# Mutating an antibody Fv against a Tistrella DUF2442 protein

The target was a DUF2442 domain-containing protein from Tistrella.

Target sequence: MVMGAPLPRLAEAEPLDGRRVRLLWMSGETAIVDLAPILASRRIYAPLLGNEALFRGLRIAEWGNAIQWDGDLEISAVWLHRAQCMSCN

Starting Fv, with its heavy chain (HC) and light chain (LC) each numbered sequentially: VH: QITLKESGPTLVKPTQTLTLTCTFSGFSLSTSLISASWIRQPPGKALEWLALIGLRDTKFNNPSLKSRLTVTKDTSKNQVVLTMTNMDPVDTATYYCARSRVFRGLDYWGQGTLVTVSS VL: DIQMTQSPSSLSTSVGDRVTITCRASQGISNFLAWYQQKPGKAPKLLIYEASSLQSGVASRFSGSGSGTDFTFTISSLQPEDVATYFCQQISRAPFTFGQGTKLEIK

A model of the two together, with the target as the first chain:
Amino acid sequence: MVMGAPLPRLAEAEPLDGRRVRLLWMSGETAIVDLAPILASRRIYAPLLGNEALFRGLRIAEWGNAIQWDGDLEISAVWLHRAQCMSCN
Amino acid sequence: QITLKESGPTLVKPTQTLTLTCTFSGFSLSTSLISASWIRQPPGKALEWLALIGLRDTKFNNPSLKSRLTVTKDTSKNQVVLTMTNMDPVDTATYYCARSRVFRGLDYWGQGTLVTVSS
Amino acid sequence: DIQMTQSPSSLSTSVGDRVTITCRASQGISNFLAWYQQKPGKAPKLLIYEASSLQSGVASRFSGSGSGTDFTFTISSLQPEDVATYFCQQISRAPFTFGQGTKLEIK
């Protein structure tokens, strides 16, 4: 564990096919994350699985601490960063 | 049709500050999926990535040059500006601006401008 | 920083030949690699992104493969207009470094 490391913050995010996202982190790291497992894990995310246009409307929260969609839906940057490491395998 | 054009001085003396402007046409810098990058290439040598400026003025500079580089964006003029301080003859290169998407590489490039640093 | 090493540095071959250029990253970059073509006096042109995806408007004789640290760029049948210098670039972590280039010539 790197002591004193800042919380992950997003610089850019882009929706891809199949509910994946392309991310650029403030650290300068880039990643592709498959959000389908996250979206399936909570009932509130069901519209994002069923509605491509809604999913593709994603945006980064003001402080880079989440991605957001209309309808008060969001996924935190911490969760995305964790999911990114799991998909590295 | 998307075009990028670099403008600025082509001759700079050592120790001076270089300012280059990249003007985008056919596309808006306010679009959330687009970042701008600066790249240089000394004559006959490899490409060197200098900097990226993205949404909400997020900036990444090449650490080998970071104290010398400033990149700013003026979305009202559809421009990105590179400022590089304390120029030296080794900085003689063609300077390019380019459009980037996250993870897609640099899909549109300007024609480049040769900047010569000489007494 | 991630260093990108291309080989060969230069290559001379005949029209119609298969051309292979390699790029090695000093650490894993997944598939976050692009290939560019640069003709003399001109800006680079993006050919391939995400290691293997062909950019729109690029001829199908160009292809790319690989992931992790080892990447290959191939021209299936060399054409006269393919005389250029070819560069790889990693886009995994800033600074987004380029390979040193491979100069391709026709005999």

All structures and binding outcomes here were predicted by computation, and none came from an assay.

## Mutant 1: HC L33G and HC T58I

With HC L33G and HC T58I, predicted binding was essentially unaffected. In CDR-H1, glycine gave up leucine's packing against target E14 and only grazed E12. In CDR-H2, isoleucine lay against target A11 and M26 as threonine had, while HC R56 gained a hydrogen bond to the target A11 backbone. Losses and gains may have cancelled. The starting design remained the parent.

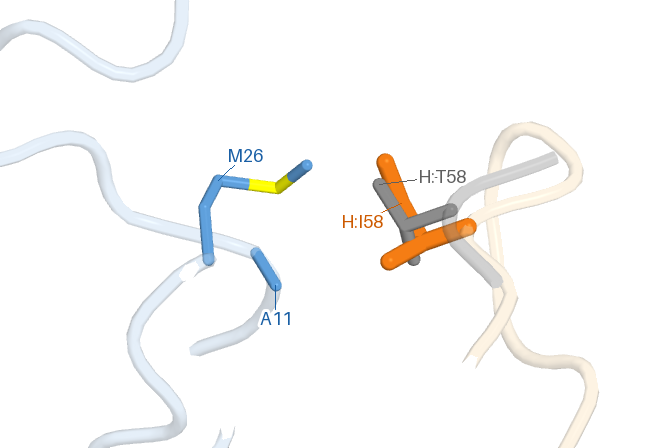
HC T58I beside target A11 and M26, with the old side chain gray, the new one orange and target residues blue. The close-ups each come from a single predicted structure, whose polar contacts are dashed; the text counts only contacts that most of the models share.

## Mutant 2: LC F96Y

The computed consequence of LC F96Y was preserved binding. This CDR-L3 phenylalanine had rested on target T30, whereas tyrosine, with its added hydroxyl, hydrogen-bonded to the target G28 backbone. HC F60 also lost contact with target A11. Trading packing for a hydrogen bond apparently brought no net gain, and the parent was kept.

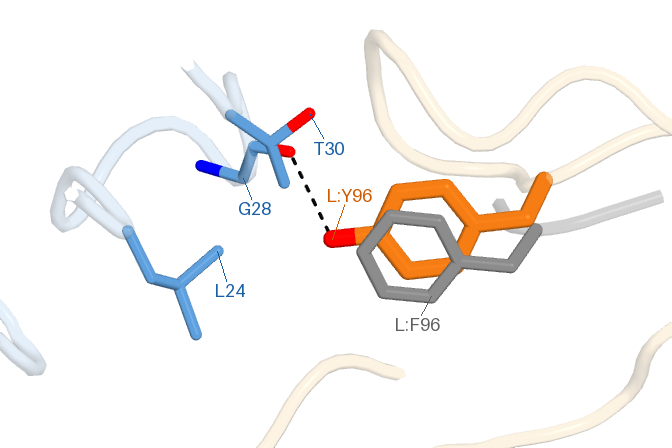
LC F96Y with target L24, G28 and T30.

## Mutant 3: HC S32P and HC L55R

HC S32P and HC L55R were predicted to render the Fv a more potent binder than the parent. In CDR-H2, leucine had only brushed target A11 and E12, but arginine packed against E12 and formed a salt bridge with it. The CDR-H1 proline grazed target E12, where serine had made no lasting contact.

HC L33 added packing and a backbone hydrogen bond to target E12, and LC F32 reached target R22, although HC R56, T58 and F60 each lost a contact. Pairing the glutamate with a positive charge plausibly helped, but this mutant could not separate the two mutations. Both entered the new parent.

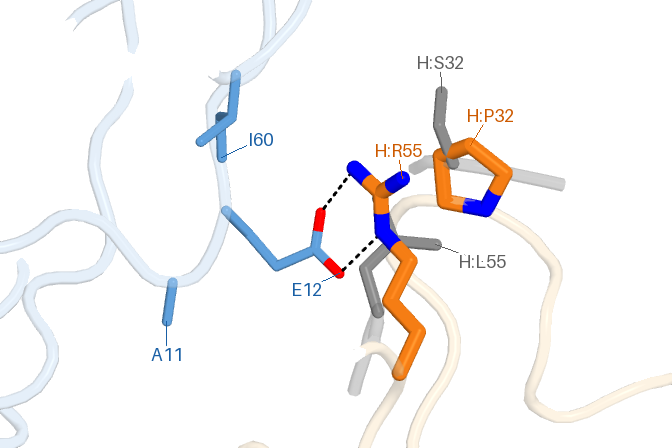
HC L55R and HC S32P with target A11, E12 and I60.

## Mutant 4: HC F103Y and LC S92N

The Fv was modified through HC F103Y and LC S92N, and its predicted affinity fell sharply. In the parent, HC F103 of CDR-H3 nestled among target E14, R22, L23, L24 and T30, while LC S92 of CDR-L3 made backbone hydrogen bonds with target T30. The mutant could not be placed reliably on the target. An extra hydroxyl may have been hard to accommodate around the ring, but either mutation could have been responsible. Neither was kept.

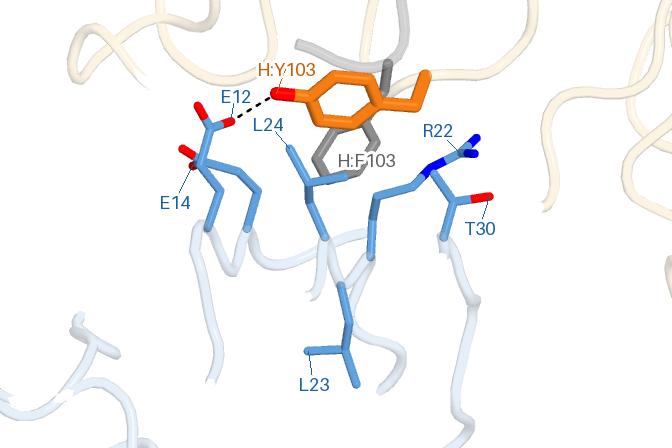
HC F103Y with target E12, E14, R22, L23, L24 and T30.

## Mutant 5: HC R55K and LC S92F

The mutant carrying HC R55K and LC S92F looked like a far worse binder than the parent in the model. Lysine retained the positive charge but lost arginine's salt bridge and packing with target E12, perhaps because it is shorter and offers fewer hydrogen-bond donors. Phenylalanine preserved serine's backbone bonds to target T30. Elsewhere, HC L33 released target E12, and LC R93 lost its salt bridge to target E29. The pair was discarded.

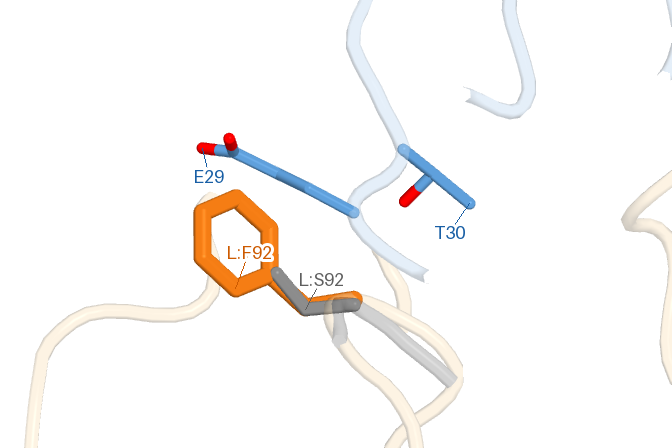
LC S92F with target E29 and T30.

## Mutant 6: HC L33F and HC R56G

HC L33F with HC R56G gave a worse predicted binder. Leucine had packed against target E12 and E14, with a backbone hydrogen bond to E12; the bulkier phenylalanine lay along A13, E14 and P15 instead. Glycine removed the CDR-H2 arginine's contact with target I60. HC R55 traded packing for a backbone bond to target E12, and LC F32 left target R22. Either the displaced packing or a looser loop could have been costly. The parent stayed.

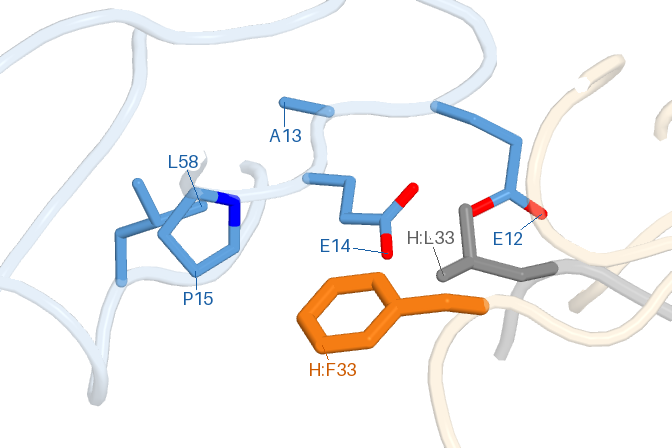
HC L33F with target E12, A13, E14, P15 and L58.

## Mutant 7: HC R56I and HC V102I

Under HC R56I and HC V102I, the modelled interaction was neither favoured nor disfavoured. HC I56 replaced arginine's packing against target I60 with glancing contacts to R9, M26, I60 and E62. In CDR-H3, isoleucine covered target E12 and L24 just as valine had. HC R55 picked up target I60 and HC D57 formed a salt bridge with target R9, possibly compensating, while LC F32 lost target A31. Neither mutation was adopted.

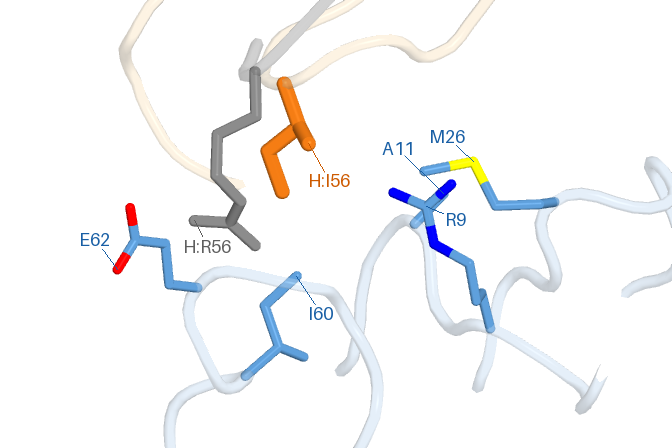
HC R56I with target R9, A11, M26, I60 and E62.

## Mutant 8: HC T58K and LC S92N

The predicted consequence of HC T58K and LC S92N was greatly weakened binding. The threonine had sat against target A11, and the serine had bonded through its backbone to target T30. No dependable arrangement emerged for the mutant, so there were no new contacts to explain the loss. A long, charged lysine may have suited the nonpolar spot poorly, though asparagine could also have contributed. Both were dropped.

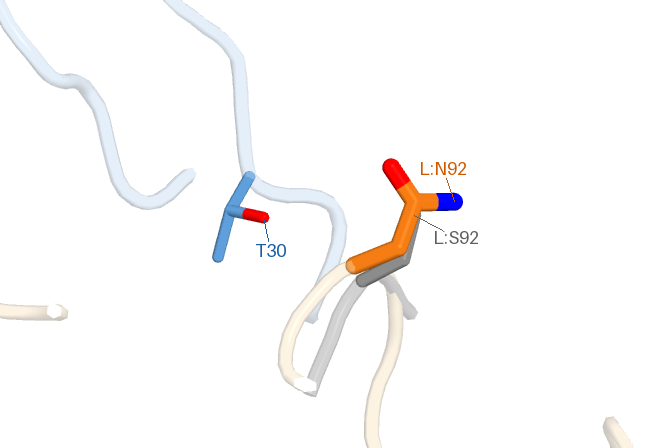
LC S92N with target T30.

## Mutant 9: LC S30N and LC I91V

LC S30N and LC I91V were expected to make the Fv bind more potently than the parent. In CDR-L1, asparagine packed against target I32, where serine had made no stable contact. In CDR-L3, valine lost isoleucine's backbone hydrogen bond to target T30, but neighbouring LC S92 gained a bond to that residue. HC R56 also bonded to the target E62 backbone.

These gains seemingly outweighed some lost packing by HC R55 and LC F32, and the loss of the salt bridge from LC R93 to target E29. Both mutations were carried forward, their separate contributions unknown.

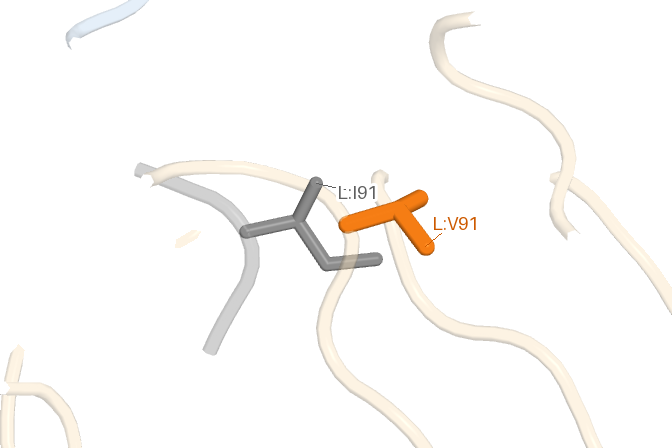
LC I91V, with no target residue close enough to draw.

## Mutant 10: HC V102I and LC F96Y

When the Fv received HC V102I and LC F96Y, its computed affinity held steady. Isoleucine again matched valine's packing against target E12 and L24. Tyrosine bonded to the target G28 backbone, where this parent's phenylalanine had no persistent contact. HC F60 reached target S27, and LC R93 regained its salt bridge to target E29. Extra contacts thus did not guarantee a better prediction, and the parent was retained.

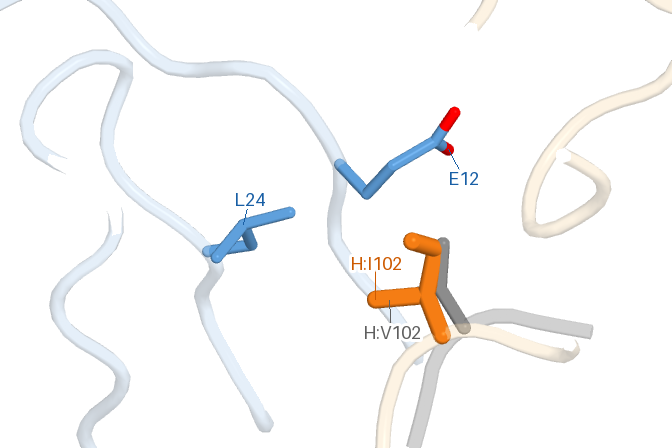
HC V102I with target E12 and L24.

## Mutant 11: HC A36V

The HC A36V mutant looked like a better binder than the parent in the prediction. Neither alanine nor valine at this CDR-H1 position made sustained contact with the target. Yet HC R55 recovered its packing against target E12, and HC R56 gained a hydrogen bond to the target A61 backbone and packing against E62. The effect was presumably indirect, with the larger side chain perhaps filling space within the Fv and bracing the loops. This mutant became the parent.

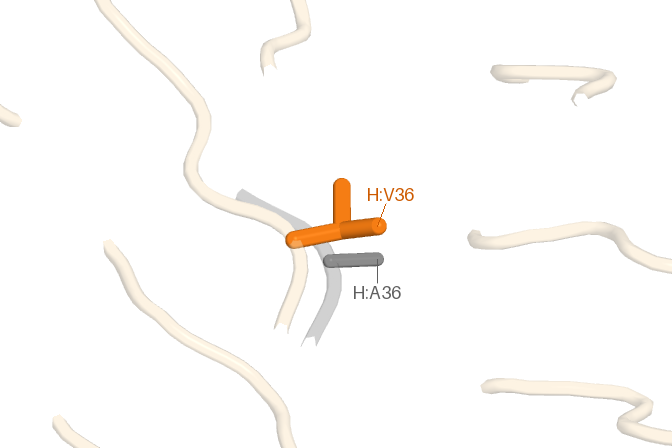
HC A36V, with no target residue near enough to show.

## Mutant 12: HC T58I and HC F60P

HC T58I with HC F60P produced a far worse predicted binder. The CDR-H2 phenylalanine had covered target L24, M26 and G28, whereas proline merely skimmed S27. Isoleucine extended threonine's contact with target A11 to L24 and M26, but the salt bridge from HC D57 to target R9 was among several contacts lost. Removing the ring, or constraining the backbone with proline, seemed the likelier cause. The pair was rejected.

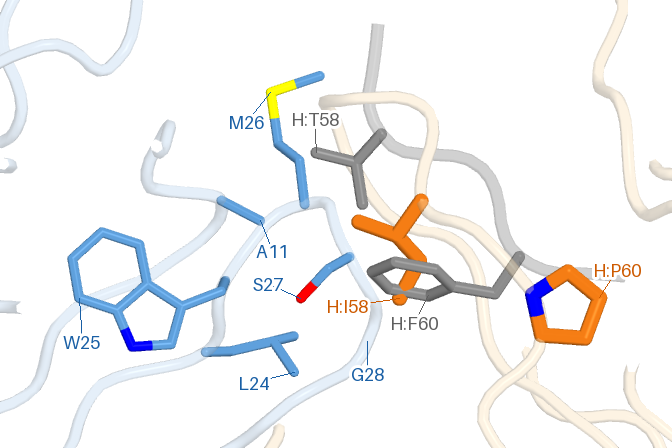
HC F60P and HC T58I with target A11, L24, W25, M26, S27 and G28.

## Mutant 13: HC F60H

Under HC F60H, binding was predicted to be strongly disfavoured. Phenylalanine's fit over target L24, M26 and G28 gave way to a complex that could not be modelled with confidence. Histidine is also aromatic, but smaller and more polar, which suggested that this patch needed hydrophobic coverage. The parent kept its phenylalanine.

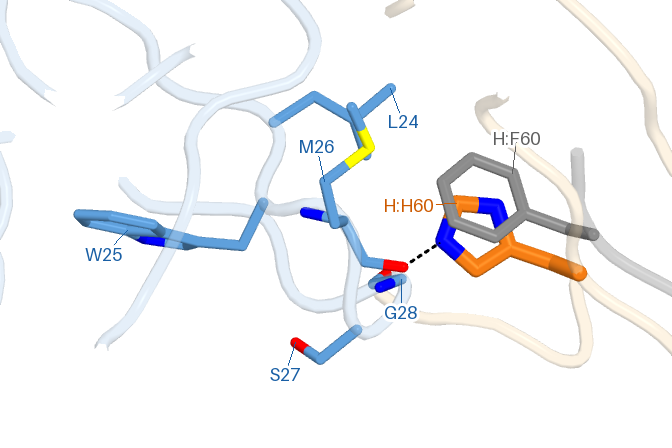
HC F60H with target L24, W25, M26, S27 and G28.

## Mutant 14: HC R55L

The modelled consequence of HC R55L was weakened binding. Restoring the original leucine replaced the salt bridge and packing at target E12 with a faint touch, and HC R56 lost its bond to the target A61 backbone. A single reversion like this isolates one member of an earlier pair: here arginine mattered even with HC P32 present, probably through charge pairing. Arginine stayed.

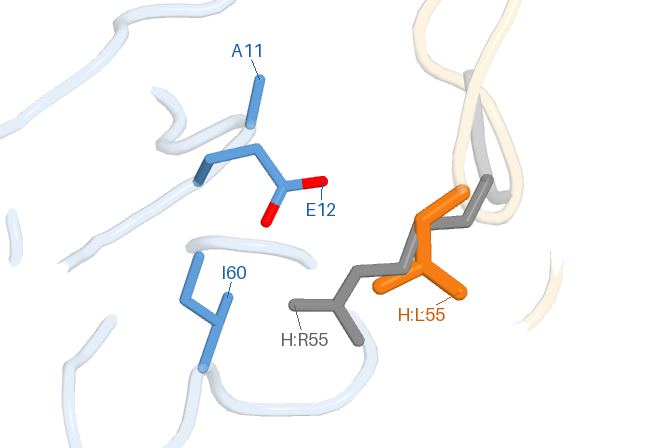
HC R55L with target A11, E12 and I60.

## Mutant 15: HC T58V and LC A94G

HC T58V and LC A94G were predicted to leave the Fv much less potent at binding than the parent. Valine kept threonine's contact with target A11. In CDR-L3, glycine lost alanine's packing and backbone-to-backbone hydrogen bond with target G28, possibly through added flexibility. HC R56 switched its bonding from target A61 to L10 and A11, coming close to the like-charged R9, while HC R55 and HC V102 lost packing. With both chains disturbed, the cause remained ambiguous, and neither mutation was kept.

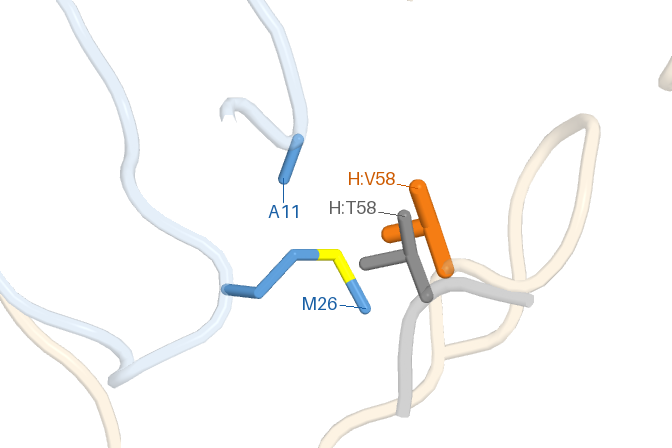
HC T58V with target A11 and M26.

## Mutant 16: HC R55P and LC E50D

With HC R55P and LC E50D introduced, computed affinity fell steeply. Proline still packed against target E12 but could not supply arginine's salt bridge. In CDR-L2, aspartate preserved glutamate's bridge to target R22. Despite a few new contacts elsewhere, HC R56 lost target A61 and E62, and HC D57 lost target R9. Proline may have distorted CDR-H2, although a cost from the shorter aspartate could not be excluded. The parent was unchanged.

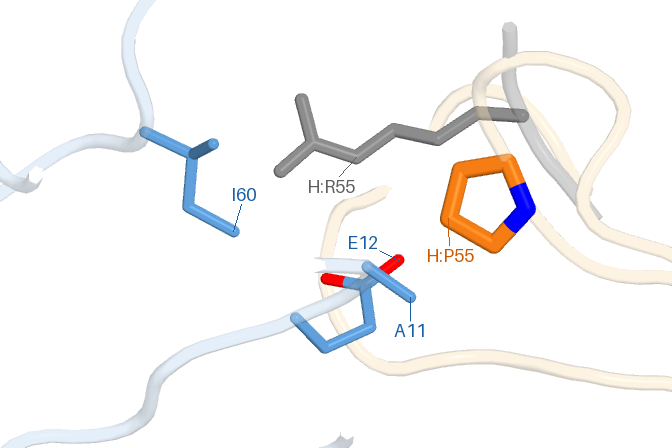
HC R55P with target A11, E12 and I60.

## Mutant 17: HC F60I and LC S92N

The mutant with HC F60I and LC S92N looked, as modelled, like a worse binder than the parent. Isoleucine retained target L24 and G28 but lost M26, which HC T58 picked up. Asparagine lost serine's backbone-to-backbone bond with target T30 while keeping the other hydrogen bonds, and LC F32 also left T30. Reduced hydrophobic coverage and poorer backbone pairing were both plausible causes. Neither mutation went forward.

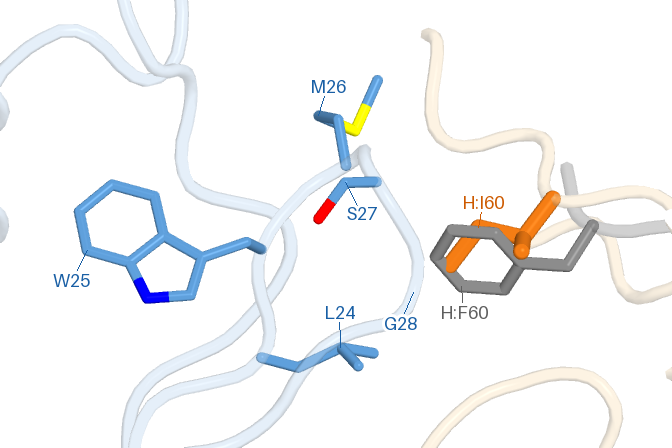
HC F60I with target L24, W25, M26, S27 and G28.

## Mutant 18: LC A94Y

LC A94Y yielded a worse predicted binder. Tyrosine still lay against target G28 but lacked alanine's backbone hydrogen bond to it. LC S92 lost its backbone pairing with target T30, and LC F32 and HC R55 lost packing. The bulky ring probably pushed CDR-L3 out of alignment with the target strand, and the mutation was dropped.

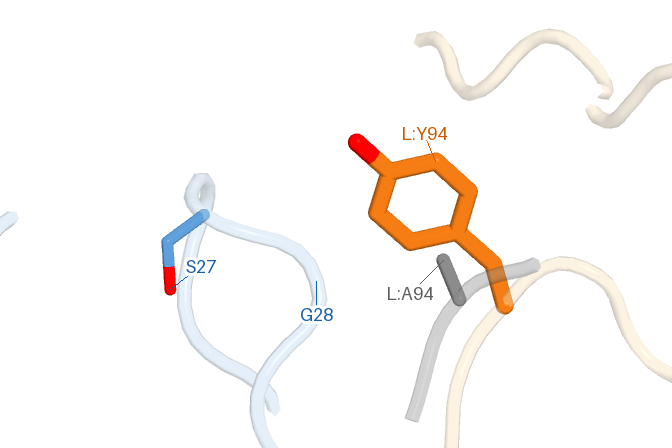
LC A94Y with target S27 and G28.

## The final design and what the target favoured

The best design was mutant 11, carrying HC S32P, A36V and L55R with LC S30N and I91V. It was predicted to bind far better than the starting Fv, with a confidently modelled interface.

Final sequence: VH: QITLKESGPTLVKPTQTLTLTCTFSGFSLSTPLISVSWIRQPPGKALEWLALIGRRDTKFNNPSLKSRLTVTKDTSKNQVVLTMTNMDPVDTATYYCARSRVFRGLDYWGQGTLVTVSS VL: DIQMTQSPSSLSTSVGDRVTITCRASQGINNFLAWYQQKPGKAPKLLIYEASSLQSGVASRFSGSGSGTDFTFTISSLQPEDVATYFCQQVSRAPFTFGQGTKLEIK

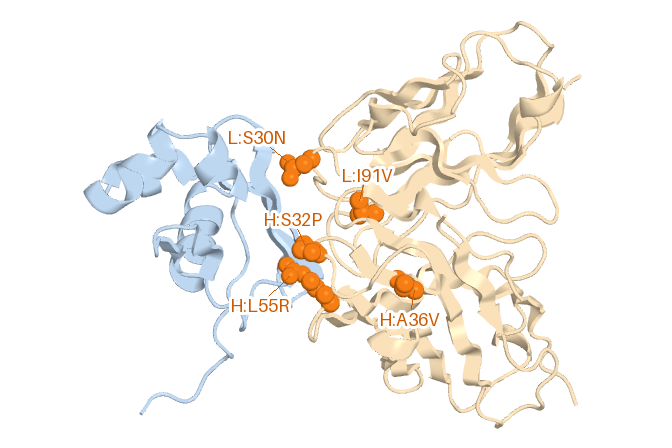
The final complex, with the target pale blue, the Fv pale orange and side chains that differ from the start as orange spheres.

The predictions favoured complementary charges, most clearly arginine at HC 55 against target E12, a residue also held by HC L33. In the final model, HC D57, HC R104, LC E50 and LC R93 formed salt bridges with target R9, E14, R22 and E29, respectively.

They also favoured hydrophobic coverage around target L24 and M26: phenylalanine at HC 60, probably phenylalanine at HC 103, and either valine or isoleucine at HC 102. Valine at HC 36 helped without any steady target contact. Along the target's G28–T30 strand, the small LC S92 and A94 supported backbone pairing.

The clearest changes to avoid were histidine at HC 60, leucine at HC 55 and tyrosine at LC 94, each tested alone. Lysine or proline at HC 55, proline or isoleucine at HC 60, larger residues at LC 92 and glycine at LC 94 also accompanied weaker predicted binding, though they were tested only in pairs.